# Reading a nanobody's interface with a polyketide cyclase/dehydrase

The starting design is a 125-residue nanobody (VHH) set against a polyketide cyclase/dehydrase from Actinomycetes, or possibly one domain of it. Its CDR2 lies against the target's strands, while CDR3 reaches into neighboring loops. Every structure and binding effect described here is computed, not measured.

Target: MQTWDGDGLDTFLDSLAEDFRGWEGVRAWHSLCYDLTLSAEHRPGGHVQLTWGIQDRAPSEEWHFATITVHAAGEDMRNLAAEIHTLIAGVAK

Starting nanobody: QVQLVESGGGSVQAGGSLRLSCAASGNTGLFIQMGWFRQGPGKEREGVASIFSIGGSTYYTDSVKGRFTISQDNAKNTIYLQMNSLKPEDTAMYFCAGKVLVRDDYGDYYLRKYWGRGTQVTVSS

Co-folded model of the target and the binder:
């Protein structure tokens, strides 16, 4: 299933790390307002390719941004999830 | 509370260089994207350059490509804008901006945008 269906970002990343053997197709997550989007594909050789999208609804083009990061399946994905969780926990609500 | 503070502005002759800095303070949250905007006299604010903190991908507006370089420190709390070969049309107030990944009390994520107060760059011919 290619939806975020109530899962948080850290939970989504954890699930990618747990499926270190891979999956077919694209798994996707998005923030509530779609200002941040994430797509994940498992590549041959044990790597996860993440496509990050940042959307800005302003008429200017300065915040429309997409980029790709590549992580080893399993450990690197788990480390990314832990890093995001730790960093977010430090932000005042 | 997050605050963005710019520094490094000033006056320089055409052809000169300046380096702007923008430091984040108040917390160590994840800045998913940081960047520079500018507003010249009588003009609308425009994007200049930005950097994505994961992986370090960059964007530049066409008018500054090859002359300006955005970079980020290892802690990802500070960005820089190296401005070379400055032209009078680069004269503007330069603003730092950043998007922080925030998780609310309901567990939902969103990006919160912060702006600095700006630093003036003046390029004389």

Numbering runs sequentially along each chain, without an antibody scheme. The binder's Q33, F37 and F52 cover a patch formed by target W52, I54, W63 and F65. Binder K99 and K113 form salt bridges with target D56, and binder R103 pairs with target D10. Both chains begin with an I54, so watch which is meant.

Each candidate makes one swap in the running best and is compared with it.

## 1. Q33->R

Problem: Binder Q33, in CDR1, rests against target I54 and W63. What does arginine do here?

Solution: The calculation disfavors it. R33 adds contact with target F65 and a hydrogen bond to the W63 backbone, but binder I32 and Y59 lose packing. A long, charged side chain probably fits this nonpolar patch poorly.

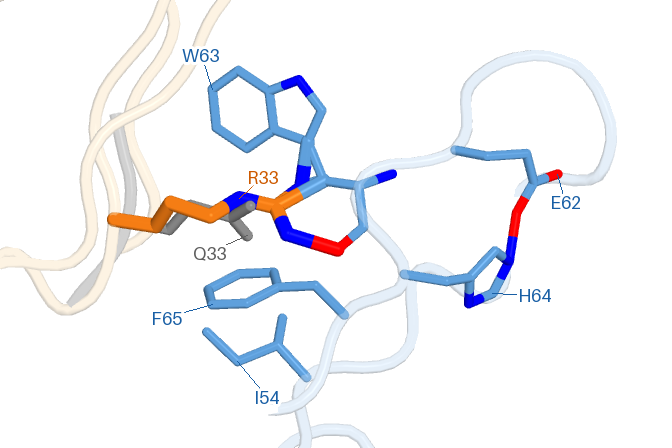
Q33->R near target I54, W63 and F65, with the old side chain gray, the new one orange and target residues blue. Here and below, any dashes link polar atoms that lie close in one sampled model; the text follows the consensus of the predictions, so the two can differ.

## 2. Y110->K

Problem: Binder Y110, in CDR3, only grazes target S31 and D35. How does lysine fare?

Solution: Predicted affinity is lower. K110 brushes D35 without forming a salt bridge. Such faint contacts do not explain the loss, though the ring may help support the loop.

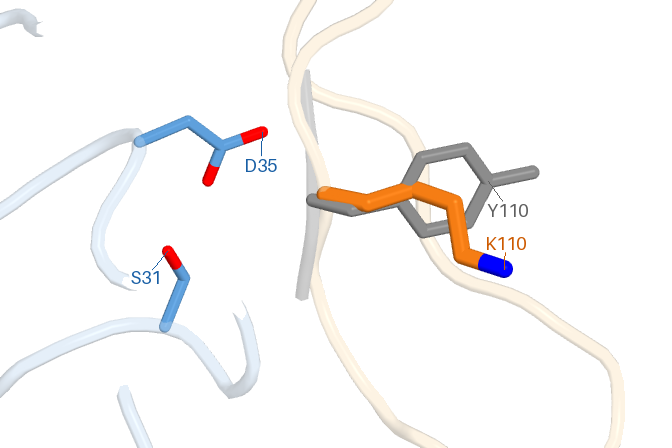
Y110->K beside target S31 and D35.

## 3. I54->D

Problem: In CDR2, binder I54 leans on target W52. What follows from putting aspartate there?

Solution: The predicted loss is large, and the candidate cannot be placed on the target with confidence. Burying a carboxylate against a nonpolar surface is a plausible cause, since it must shed water with little in return.

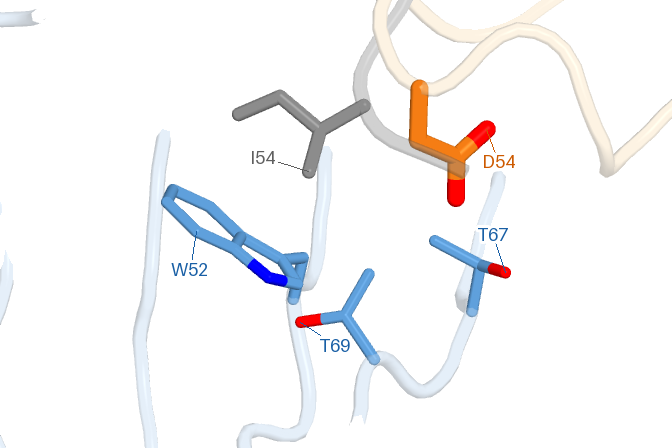
I54->D laid onto the earlier design's pose, near target W52, T67 and T69.

## 4. G98->W

Problem: Binder G98, in CDR3, lies at the fringe of target W63. What is the effect of tryptophan?

Solution: It is predicted to impair binding. W98 finds no consistent target partner, and the salt bridge from binder R103 to target D10 disappears, along with packing by binder I32 and L101. The bulky ring may displace the loop.

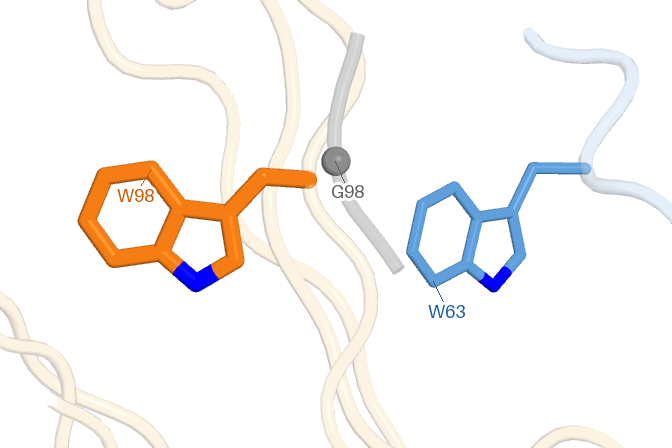
Position 98 of the binder, G98->W, with target W63.

## 5. L30->S

Problem: Binder L30, in CDR1, touches L87 on a target helix. How does serine compare?

Solution: The swap is predicted to be advantageous and joins the running best. S30 still touches L87. Binder I54 now reaches target E83 and I84, and binder Q33 hydrogen-bonds to target W63, although binder I32 leaves target W52. A smaller residue may let the neighboring loops settle against the helix.

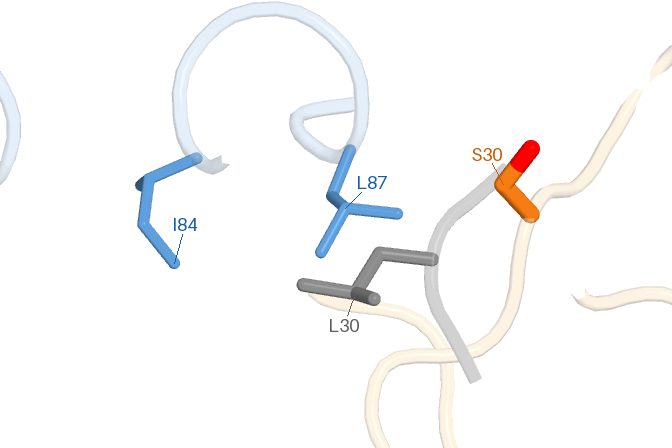
L30->S next to target I84 and L87.

## 6. I54->Y

Problem: Binder I54 now sits among target W52, L80, E83 and I84. What happens with tyrosine?

Solution: The calculation disfavors this candidate. Y54 reaches target L87 but gives up W52, and binder L101 and R103 lose their backbone hydrogen bonds to target A89. The ring may be too large for the space between strand and helix.

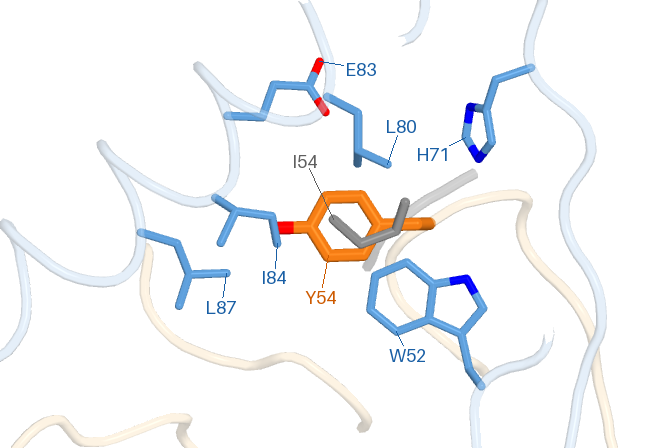
I54->Y among target W52, L80, E83, I84 and L87.

## 7. D108->Y

Problem: Binder D108, in CDR3, contacts target L32. What does tyrosine change?

Solution: It brings a predicted gain and is carried forward alongside S30. Y108 keeps L32 and extends over target G6 and D7. Elsewhere, binder Y106 meets target W4 and binder K99 bonds to the Q55 backbone, while some other contacts lapse. Broader coverage, or removing an acid near target D7, may help in this setting.

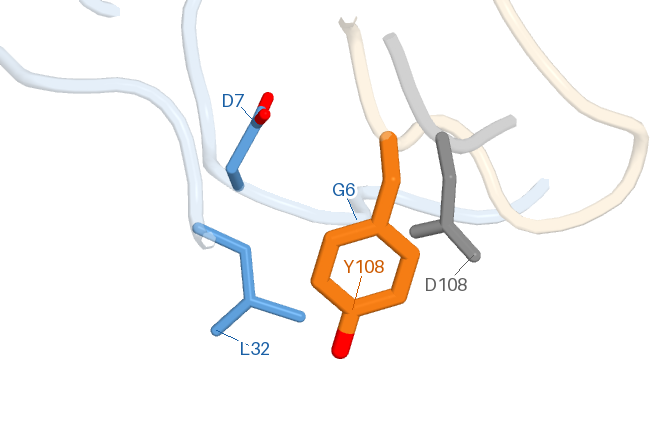
D108->Y with target G6, D7 and L32.

## 8. Y109->H

Problem: Binder Y109, in CDR3, lies against target D7, L9, D10 and I88, with hydrogen bonds to D7 and D10. How does histidine perform?

Solution: Predicted affinity falls. H109 keeps I88 and meets target G8, W29 and the L32 backbone, but loses D7, L9 and D10. The shorter ring probably cannot span the site as tyrosine does.

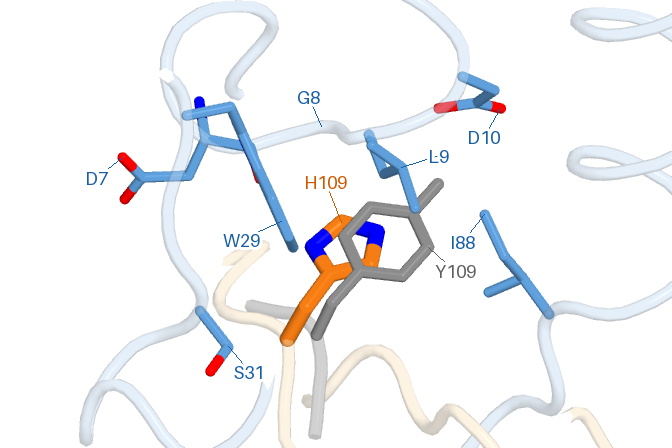
Y109->H amid target D7, L9, D10, W29 and I88.

## 9. K99->R

Problem: In CDR3, binder K99 lies along target I54 and W63, bonds to the Q55 backbone and pairs with D56. What comes of using arginine?

Solution: The swap is predicted to be tolerated, with no clear change, so K99 stays. R99 preserves the packing and salt bridge while moving its backbone hydrogen bond to target W63. Either long, positive side chain seems to serve.

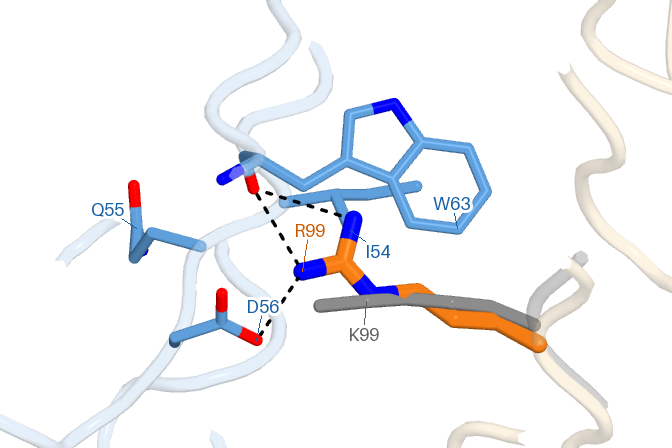
K99->R by target I54, Q55, D56 and W63.

## 10. L101->V

Problem: Binder L101, also in CDR3, nestles against target I88. What is the result with valine?

Solution: Valine is predicted to be damaging. V101 forms a backbone hydrogen bond with target A89, but neither it nor binder R103 packs against I88. Leucine's extra reach likely matters.

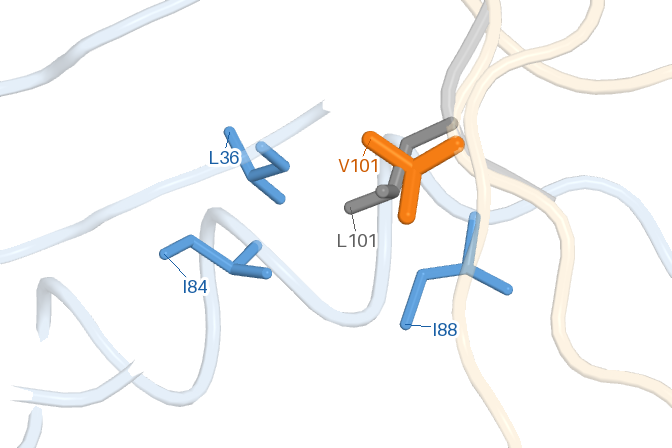
L101->V near target L36, I84 and I88.

## 11. I54->Y

Problem: With Y108 in place, binder I54 contacts target W52, L80, E83 and L87. How does tyrosine fare in this background?

Solution: This time the predicted loss is severe. Y54 retains only W52, abandoning the helix, and binder I32 also leaves target L87. Together, the aspartate and tyrosine results suggest a need for a compact, nonpolar side chain.

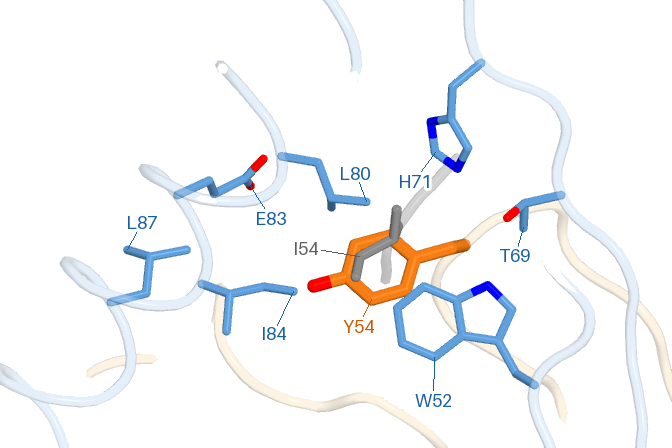
I54->Y with target W52, L80, E83 and L87.

## 12. G29->V

Problem: Binder G29, in CDR1, skims target G90 and V91. What does valine do?

Solution: Predicted affinity is essentially unchanged, and the running best keeps glycine. V29 has no lasting target contact, though binder K76 now touches target L87. Position 29 appears peripheral.

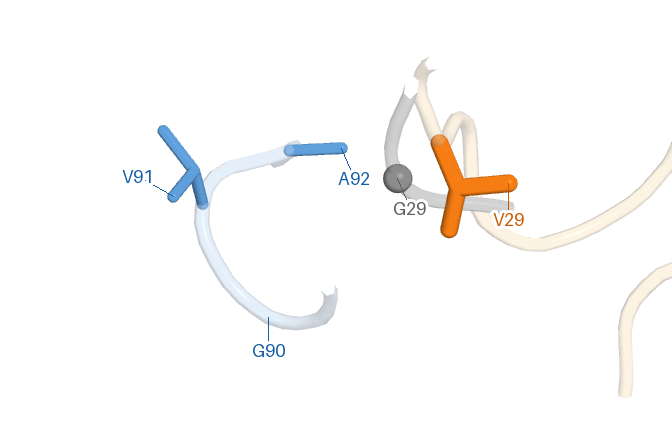
G29->V beside target G90, V91 and A92.

## 13. F52->R

Problem: Binder F52, in CDR2, covers target W52, I54, T67 and T69. How does arginine affect the design?

Solution: The calculation strongly disfavors it and yields no reliable binding arrangement. The swap probably both removes aromatic packing and forces a charge onto an uncharged strand surface.

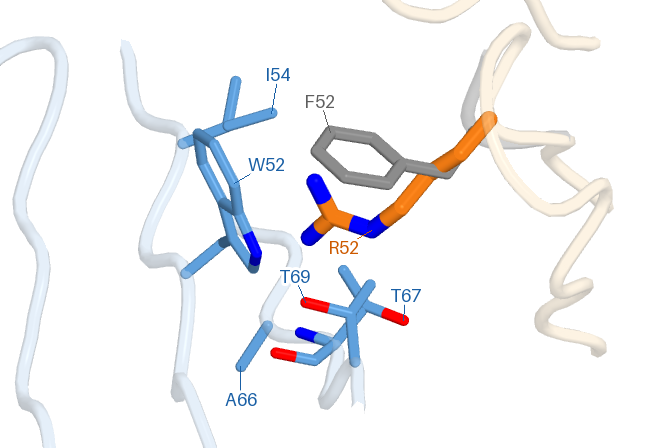
F52->R laid onto the earlier design's pose, near target W52, I54, T67 and T69.

## 14. S30->F

Problem: Binder S30 touches target L87. What follows if it becomes phenylalanine?

Solution: The swap is predicted to impair binding. F30 contacts both I84 and L87, but binder I32 loses L87, Q33 loses its hydrogen bond to target W63, and R45 loses its salt bridge with target E62. Like leucine, phenylalanine may hold the neighboring loops in a poorer fit.

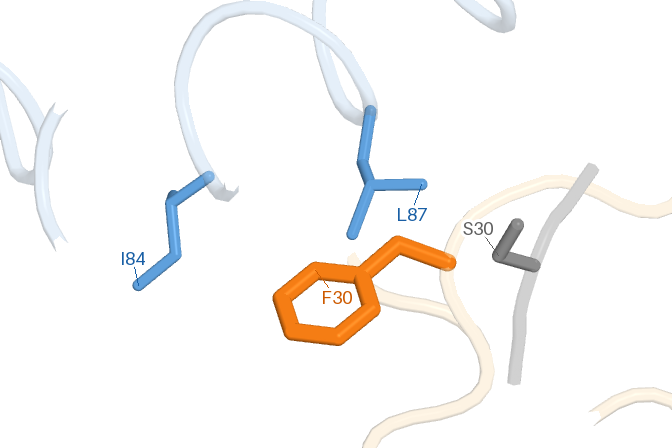
S30->F against target I84 and L87.

## 15. Y106->M

Problem: Binder Y106, in CDR3, rests on target W4 and shares a backbone hydrogen bond with G6. How does methionine compare?

Solution: The calculation rates the two about equally, and Y106 remains. M106 preserves both interactions, suggesting that neither depends on an aromatic ring.

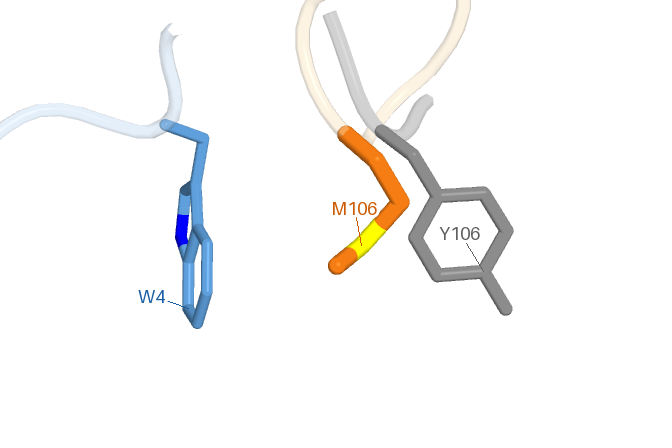
Y106->M next to target W4.

## 16. Q33->L

Problem: Binder Q33 now touches target I54, W63 and F65 and hydrogen-bonds to W63. What happens with leucine?

Solution: Leucine is predicted to improve binding and enters the running best with S30 and Y108. L33 contacts the same residues, while binder S50 takes over hydrogen bonding to W63. Binder Y106 loses its hold on target W4 and G6. Given the arginine result, this patch seems to prefer a nonpolar partner.

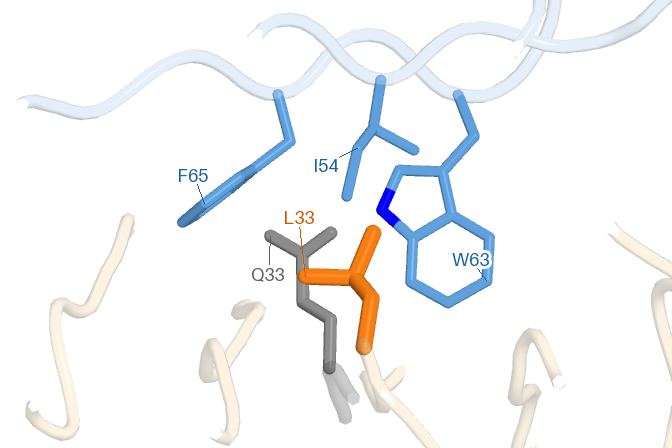
Q33->L facing target I54, W63 and F65.

## 17. F52->A

Problem: Binder F52 currently spans target W52, I54, F65 and T67. What is the effect of alanine?

Solution: Predicted affinity is lower. A52 reaches only F65, probably leaving a gap. Since alanine adds no charge, the result suggests that the ring's packing matters in itself.

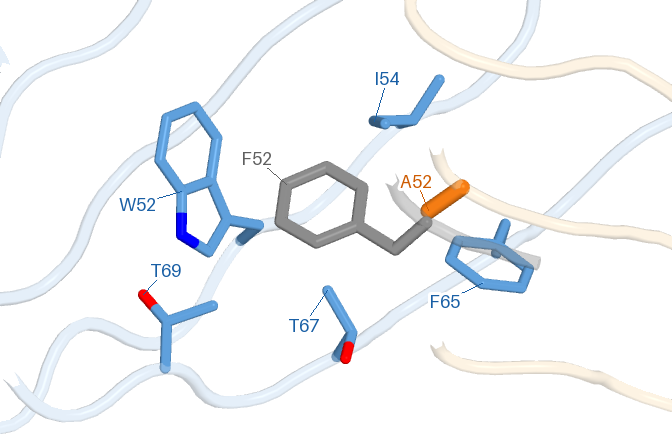
F52->A over target W52, I54, F65 and T67.

## 18. Y108->D

Problem: Binder Y108 covers target G6, D7 and L32. What does restoring aspartate do now that L33 is present?

Solution: The reversal is predicted to be roughly neutral, and Y108 stays. D108 touches only L32, but binder L101 gains target L36 and Y109 bonds to the L9 backbone. Such adjustments may compensate, so tyrosine's earlier advantage appears to depend on the rest of the design.

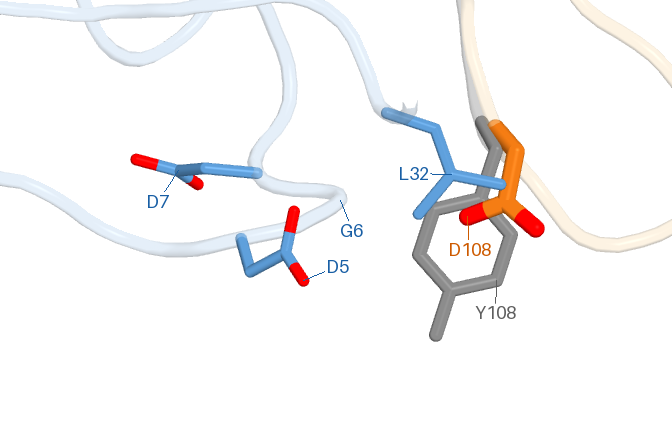
Y108->D near target G6, D7 and L32.

## The resulting design

The overall best is candidate 16, carrying L30->S + Q33->L + D108->Y. The calculation favors it over the start by a wide margin and models its interface with confidence.

Final nanobody: QVQLVESGGGSVQAGGSLRLSCAASGNTGSFILMGWFRQGPGKEREGVASIFSIGGSTYYTDSVKGRFTISQDNAKNTIYLQMNSLKPEDTAMYFCAGKVLVRDDYGYYYLRKYWGRGTQVTVSS

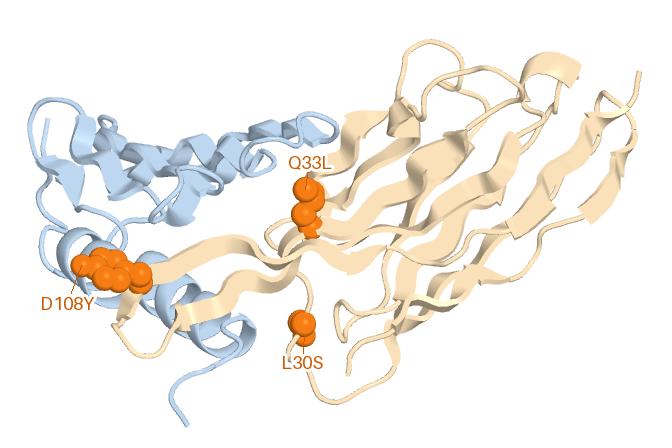
The final complex, with the target pale blue, the binder pale orange and side chains that differ from the start as orange spheres.

## What this target wants from a binder

The predictions favor nonpolar coverage of target W52, I54, W63 and F65, with leucine at binder position 33 and phenylalanine at 52. Position 54 does best with isoleucine, which links target W52 to the helix bearing L80, I84 and L87. Nearby, position 30 prefers small serine to leucine or phenylalanine.

In CDR3, the favored residues are leucine at 101, long enough to meet target I88, and tyrosine at both 109 and 110. Lysine or arginine at 99 complements target D56. Binder R45, R103 and K113 also form modelled salt bridges, though no swap tests them. Positions 29 and 106 accept the alternatives tried, and tyrosine at 108 helps in one background but not another.

The predictions argue against charge at binder positions 33, 52 and 54, large rings at 30, 54 and 98, and shorter side chains at 52, 101 and 109. An added contact is not enough when it costs the neighboring residues their fit.